# A Strand-Built Minibinder on the Helices of a Bacterial Monooxygenase

The target is an antibiotic biosynthesis monooxygenase from Rhodobacterales, possibly a single domain of it.

Target sequence: MRCVTITYEYEGDDMVWVANCEAFINAVGNDPGAAGFSYQVAVADDGITRVHWGRWNSDAVLRHVQAQEYFKTFDAKLRQMADGPLTTITGEMRDHTDDWHARAPDAAYPDPSLPE

Starting binder sequence: SLEVVMIRPSKKKDTWVVLVKVDGIIWAYEVEGLSITIVINGTTYRLFFRRDEDGELVLESIEEEPASQ

Predicted structure:
């Protein structure tokens, strides 16, 4: 399983960044061919640095996602939004825990993105 | 087709946030003047705005460019 981390600075409007990231994540979620592709975005504690994590279970899944128009749109937007260079680190995923929903399906975690 | 679903001031000076919906997906753009050219899913759109009496940015027209040759 391969992975990527992308970091960059963003000083624009937060709604612009959130909406564009959600557009990509929703498009991935609606694409059956992207089932082996996982993607996460975060805001660092400095409020400026943005971190993206991606992973895919095969090269074919990555090639599928990269060929999609929603990926090309997001890639162009990301390059436009960033206030400086993108730092990209690729690698092999060696280990991970299960998703938090799988580990604590009935426990409430303080996560504002989850239903109340 | 493209629908403008929100226009509001950006945190950047003299800038507006414009949210557009294309095929059920919302994308966001920052506009510094009265027009912007955007590309979504390979289609190019030109959005034209005006200022109303209260100084608010209002959508005036949308142009979709012909398919690339």
């Amino acid at each position: 399983m391969r992975c990527v981390t992308i970091t960059y600075e963003y000083e624009g409007d937060d709604m612009v960044w959130v909406a564009n990231c959600e557009a990509f994540i929703n498009a991935v979620g609606n694409d059956p061919g992207a089932a082996g592709f996982s993607y996460q975005v975060a805001v660092a504690d400095d409020g400026i640095t943005r971190v993206h994590w991606g992973r895919w279970n095969s090269d074919a899944v990555l090639r599928h996602v990269q060929a999609q128009e929603y990926f090309k749109t997001f890639d162009a937007k990301l390059r436009q939004m960033a206030d400086g260079p993108l730092t990209t680190i690729t690698g092999e995923m060696r280990d991970h825990t299960d998703d938090w929903h799988a580990r604590a399906p009935d426990a409430a975690y303080p996560d504002p993105s989850l239903p109340e | 087709s493209l629908e403008v679903v929100m226009i509001r001031p950006s945190k950047k000076k003299d800038t507006w946030v414009v949210l557009v919906k294309v095929d059920g997906i919302i994308w966001a753009y920052e506009v510094e003047g009265l027009s912007i050219t955007i590309v979504i899913n390979g289609t190019t759109y030109r959005l034209f705005f005006r200022r109303d009496e209260d100084g608010e940015l209002v959508l005036e027209s949308i142009e979709e460019e012909p398919a690339s040759q």

Every structure here is a computed model, and every effect on binding is a computational estimate, based on how a structure prediction model judged the interface; nothing was measured.

## Strand 2 and the tryptophan of strand 3

Round 1 made one mutation, V to A at position 17, in the binder's strand 2. Predicted affinity increased, and the mutant became the new parent sequence. V17 had packed against the target's D13 and V16. A17 made only slight contact with the target's M15 and V16, and the binder's M6 lost its contact with M15. The contacts alone do not account for a gain, since they shrank; perhaps a smaller side chain simply fits better here.

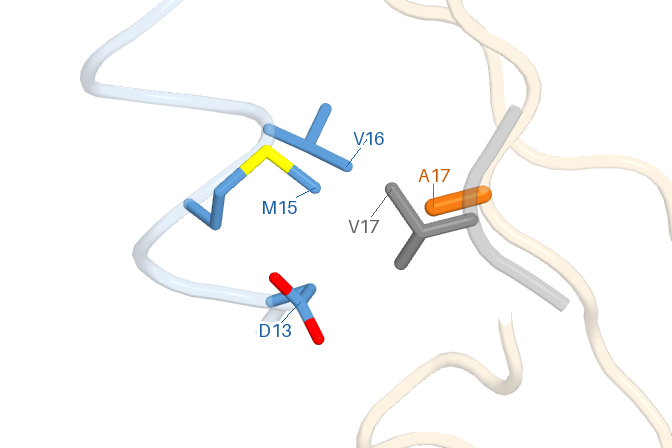
V to A at position 17, with the old side chain in gray, the new one in orange, and the target's D13, M15 and V16 in blue. Each close-up shows one of several predicted models, with close polar atoms joined by dashes; the description keeps to bonds found in a majority of the models.

Round 2 combined A to M at position 17 with W to N at position 27, in strand 3. The double mutant scored far below the parent sequence, which was kept. W27 had lain across a broad patch of the target's helices, touching N20, A23, Y70, T73, F74 and K77, while A17 had made its light contact with M15 and V16. With both changes, the model no longer placed the binder with confidence. A small polar side chain probably cannot replace a large aromatic on such a patch, but the two mutations were not separated.

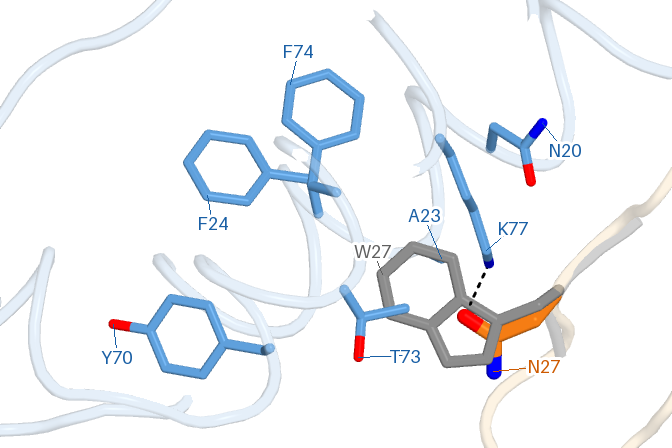
W to N at position 27, beside the target's N20, A23, F24, Y70, T73, F74 and K77.

Round 3 paired W to F at position 27 with N to F at position 41, in a loop. Predicted affinity decreased sharply, and the parent sequence stayed in place. The same broad contact by W27 was at stake, along with packing of N41 against the target's E69. Neither phenylalanine could be placed reliably. Phenylalanine is aromatic but smaller than tryptophan, so it may cover too little of the patch; the change at position 41 could equally be to blame.

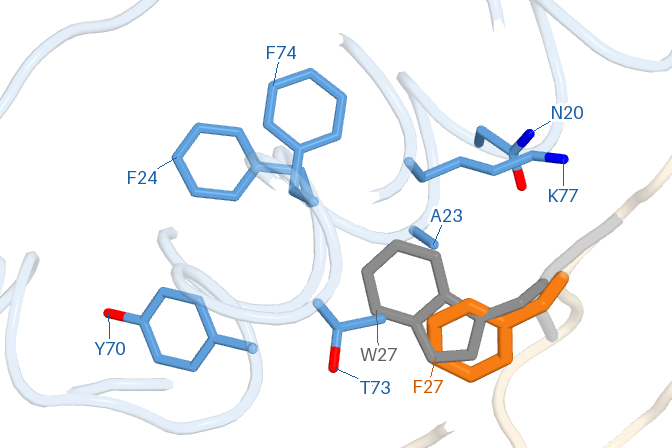
W to F at position 27, beside the target's N20, A23, F24, Y70, T73, F74 and K77.

## Strands 1 and 3 against the first helix

Round 4 changed R to L at position 8, in strand 1, and A to V at position 28, in strand 3. The result scored far below the parent sequence, which was retained. R8 had formed a salt bridge with the target's D13 and packed on M15. A28 had packed on V16, while its backbone hydrogen-bonded to the target's N20 and K77. None of this survived in a trustworthy model. Leucine has no charge to offer D13, which may have contributed, but this round cannot apportion the loss between the two positions.

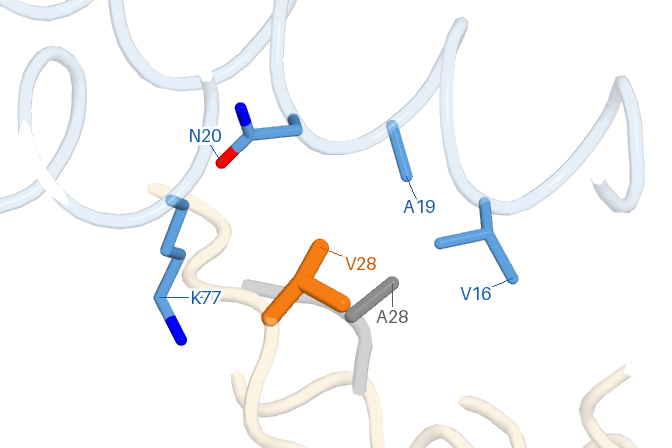
A to V at position 28, beside the target's V16, A19, N20 and K77.

Round 5 made a single mutation, I to M at position 25, also in strand 3. Predicted affinity was essentially unchanged, and the parent sequence was not replaced. I25 had packed on the target's A23. M25 kept that contact and added A27 and Y70, but W27 gave up its own contact with Y70. The longer, flexible side chain seems to have taken over a contact rather than added one, which would fit the even result.

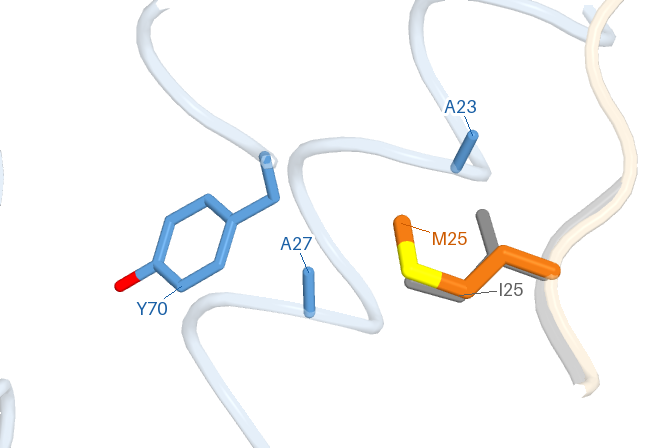
I to M at position 25, beside the target's A23, A27 and Y70.

## The lysine loop beside D13

Round 6 tested K to D at position 11, in the loop after strand 1. The mutant scored about level with the parent sequence, which was carried on. K11 had packed on the target's D13, and its backbone had hydrogen-bonded to the same residue. D11 kept both interactions, although it brought a second negative charge close to D13. Elsewhere, the backbone hydrogen bond from the binder's G42 to the target's E69 disappeared. The retained backbone bond may have offset the unfavorable charge.

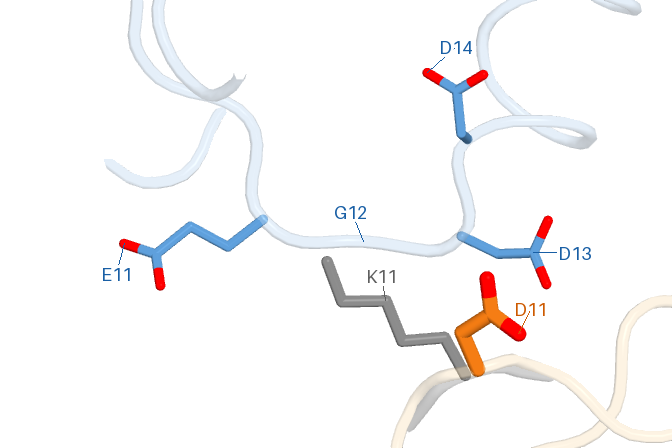
K to D at position 11, beside the target's E11, G12, D13 and D14.

Round 7 joined R to W at position 8 with K to Y at position 11. Predicted affinity decreased by a wide margin, so the parent sequence remained. Before the change, R8 held its salt bridge with D13 and packed on M15, while K11 contributed packing and a backbone hydrogen bond at D13. The model then lost its confident placement of the binder. Replacing two positive side chains with bulky neutral ones beside an acidic residue is a plausible cause, though the pair leaves each mutation's share unknown.

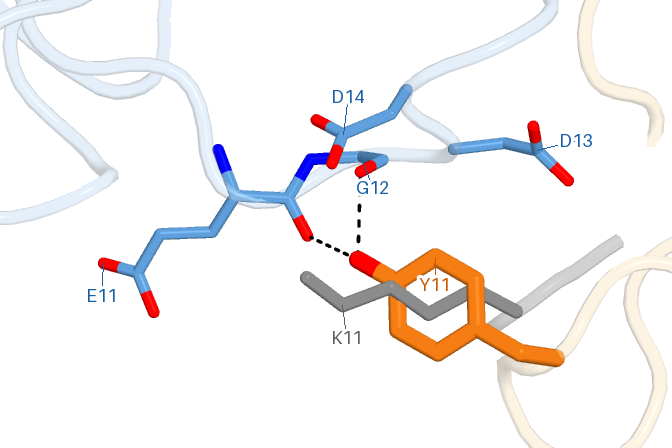
K to Y at position 11, beside the target's E11, G12, D13 and D14.

## Strands 2 and 3 over the helix

Round 8 brought together L to F at position 19, in strand 2, and I to V at position 25, in strand 3. The double mutant scored above the parent sequence and replaced it. L19 had packed on the target's M15 alone; F19 reached M15, V16 and A19. V25 kept the contact with A23 that I25 had made. Around them, K12 gained packing on G12 and a salt bridge with D83, and E30's side chain gained a hydrogen bond to the backbone of D13. In exchange, R8 lost its packing on M15, K11 its packing on D13, and W27 its contact with Y70. The larger aromatic at position 19 plausibly helped by covering more of the helix, but the round does not isolate it from the change at position 25.

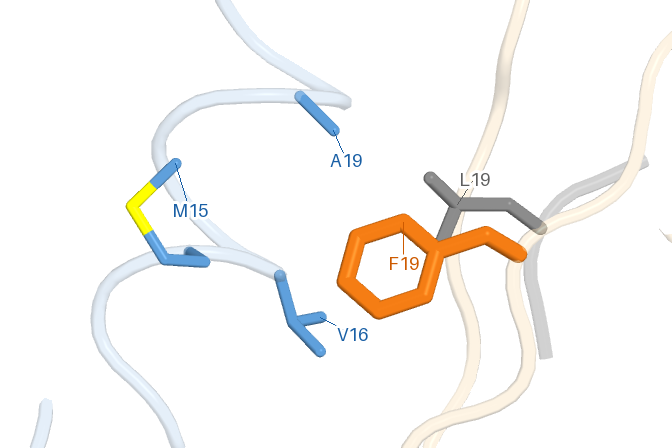
L to F at position 19, beside the target's M15, V16 and A19.

Round 9 combined R to K at position 8 with E to H at position 30, in strand 3. Predicted affinity decreased, and the parent sequence held its place. K8 preserved the salt bridge with D13 and also packed on M15. E30 had packed on V16 and hydrogen-bonded to the backbone of D13; H30 did the same while also touching Y10 and G12. A17 gained a contact with D13 as well. With interactions kept or added throughout, the contact pattern does not explain the drop.

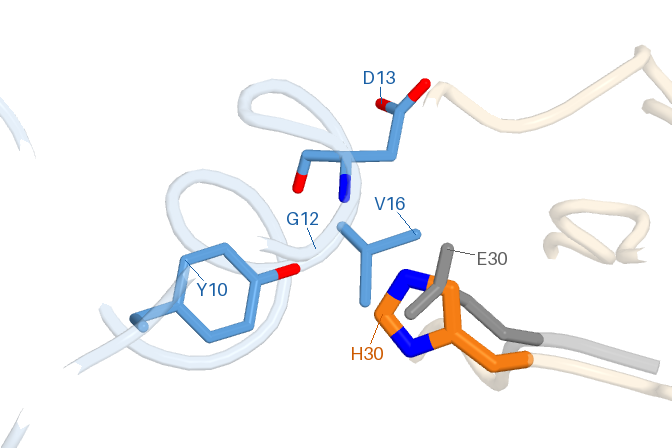
E to H at position 30, beside the target's Y10, G12, D13 and V16.

Round 10 returned to position 28 with a lone mutation, A to L. The mutant scored far below the parent sequence, which was kept. A28 had again packed on V16, with its backbone hydrogen-bonded to N20 and K77, and no confident arrangement of L28 replaced this. The likely reason is size: leucine is much bulkier than alanine, and may not fit where the strand's backbone meets the helices so closely.

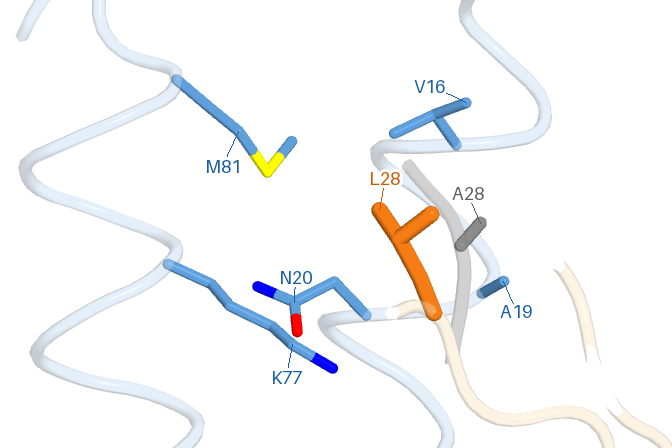
A to L at position 28, beside the target's V16, A19, N20, K77 and M81.

Round 11 made the mutation F to Y at position 19. Predicted affinity hardly moved, and the parent sequence stayed. F19 had packed on M15, V16 and A19; Y19 kept only A19 from that group and added the target's P115. K11 regained packing on D13, but K12's salt bridge with D83 and E30's hydrogen bond to the backbone of D13 were both lost. Tyrosine's aromatic ring may be enough to preserve the fit, despite the rearranged contacts.

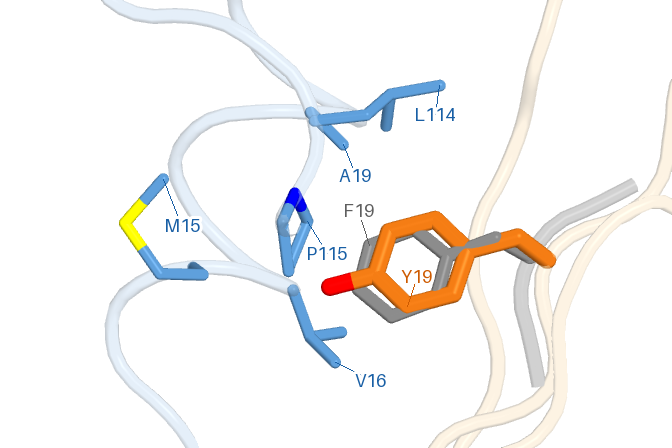
F to Y at position 19, beside the target's M15, V16, A19, L114 and P115.

## The side of strand 3 facing K77

Round 12 changed Y to D at position 29, in strand 3. Predicted affinity increased greatly, and the mutant became the parent sequence. Y29 had packed on the target's K77, whereas D29 formed a salt bridge with it. The binder's I40 also gained packing on T73. Opposite charge is the natural explanation: aspartate can pair with the lysine, while tyrosine offered only packing.

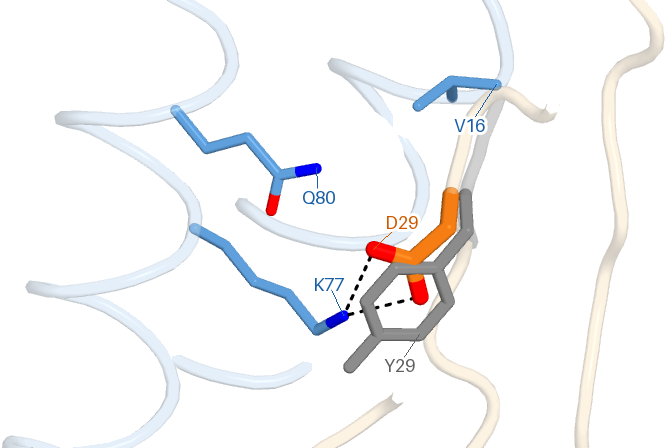
Y to D at position 29, beside the target's V16, K77 and Q80.

Round 13 joined F to R at position 19 with A to E at position 28. The result scored far below the parent sequence, which was retained. F19's packing on M15, V16 and A19 was lost from any reliable model, as were A28's contact with V16 and its backbone hydrogen bonds to N20 and K77. Two large, charged side chains are probably poor substitutes at this largely nonpolar contact, though their effects cannot be told apart.

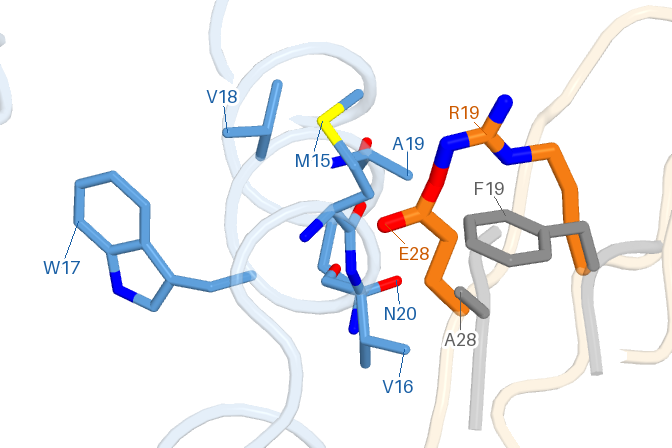
F to R at position 19 and A to E at position 28, with the variant laid onto the earlier design's pose beside the target's M15, V16, W17, V18, A19 and N20.

Round 14 paired F to V at position 19 with A to M at position 28. Predicted affinity again decreased heavily, leaving the parent sequence unchanged. The same contacts of F19 and A28 were at stake, and neither replacement was placed with confidence. Valine covers less surface than phenylalanine, and methionine takes more room than alanine, so both sizes moved in a doubtful direction; which mattered more is unknown.

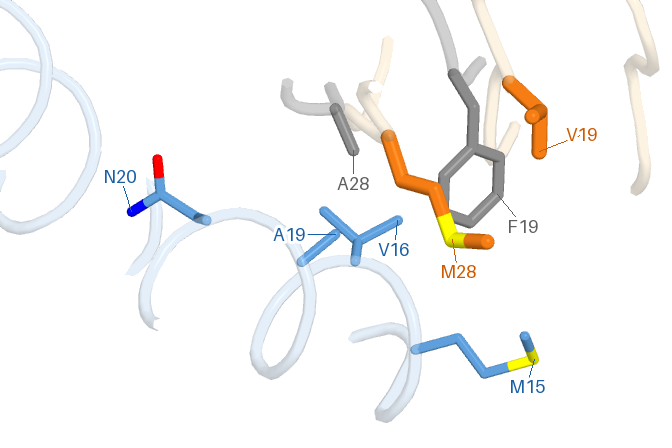
F to V at position 19 and A to M at position 28, beside the target's M15, V16, A19 and N20.

## Strand 4 and the central strands

Round 15 tested I to F at position 40, in strand 4. The mutant scored far below the parent sequence, which was carried on. I40 had packed on the target's T73, and F40 still did. The one recorded loss was a hydrogen bond between the neighboring N41 and T73. The bulkier ring may have disturbed that neighbor, but so small a change in contacts hardly accounts for so large a drop.

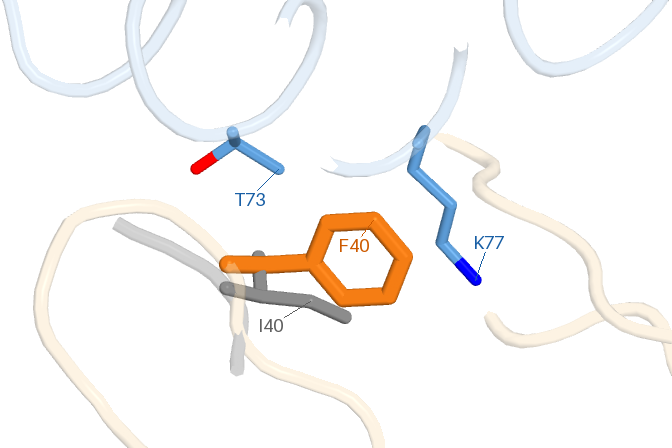
I to F at position 40, beside the target's T73 and K77.

Round 16 made a lone change of A to I at position 28. Predicted affinity decreased drastically, and the parent sequence was kept. Once more, A28's packing on V16 and its backbone hydrogen bonds to N20 and K77 had no dependable counterpart in the mutant. Isoleucine's extra bulk is the probable obstacle.

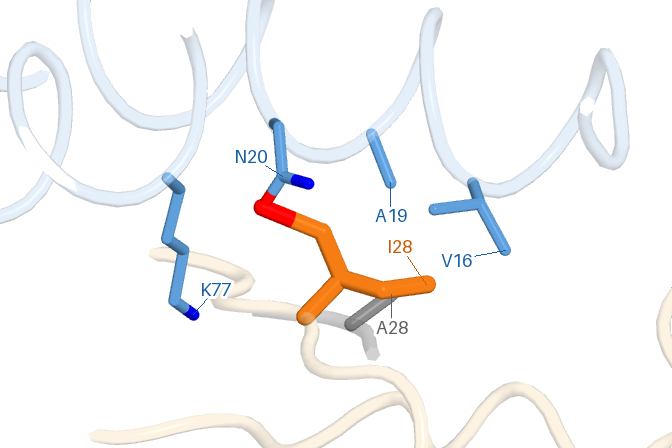
A to I at position 28, beside the target's V16, A19, N20 and K77.

Round 17 changed F to P at position 19. The mutant scored far below the parent sequence, which stayed as it was. F19's packing on M15, V16 and A19 was not confidently replaced. Proline lacks the aromatic ring and tends to disrupt strands, either of which could explain the result.

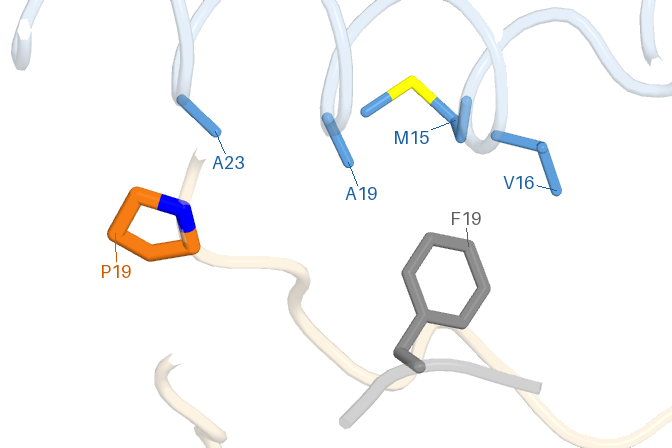
F to P at position 19, with the variant laid onto the earlier design's pose beside the target's M15, V16, A19 and A23.

## The resulting interface

The best design overall was the one from round 12, carrying V17A, L19F, I25V and Y29D. It scored far above the starting binder, and its interface was modelled with confidence.

Final binder sequence: SLEVVMIRPSKKKDTWAVFVKVDGVIWADEVEGLSITIVINGTTYRLFFRRDEDGELVLESIEEEPASQ

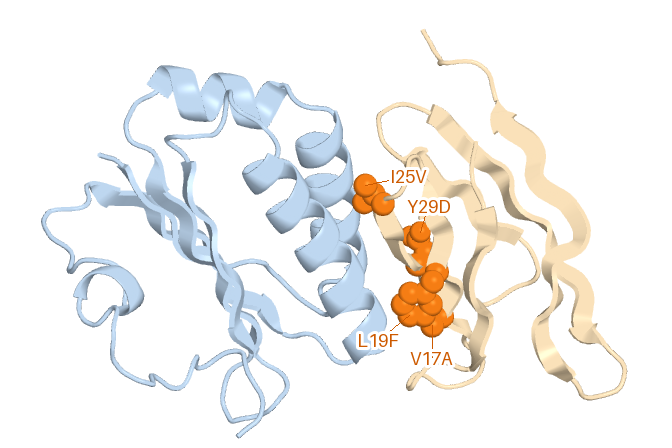
The whole final complex, with the target in pale blue, the binder in pale orange, and the side chains that differ from the start as orange spheres.

## What this target wants from a binder

The predictions favor a flat, strand-built surface on the target's helices, with charged side chains at its margins. Position 28 gives the firmest lesson: keep alanine. Leucine and isoleucine each failed alone, and valine, glutamate and methionine failed in pairs. Position 19 favors an aromatic over M15, V16 and A19: phenylalanine and tyrosine scored alike, and proline fared far worse. Valine and arginine there were tried only alongside changes at position 28, so their own effects remain open.

Tryptophan at position 27 covers the widest patch, and both replacements coincided with large losses, though never alone. Position 25 suits a modest nonpolar side chain touching A23. At position 17, alanine was preferred to valine; methionine was tried only in a failing pair. Isoleucine at position 40 was far better than phenylalanine.

Charge should complement the target. Aspartate at position 29, facing K77, brought the clearest single gain. R8 pairs with D13 and K12 with D83, and keeping positive charge there is sensible, although no mutation at position 8 was tested alone. Position 11 tolerated even aspartate. What the predictions advise against is bulk at position 28, loss of the aromatic at position 19, and trusting a contact tally alone: some designs kept their contacts and still scored worse.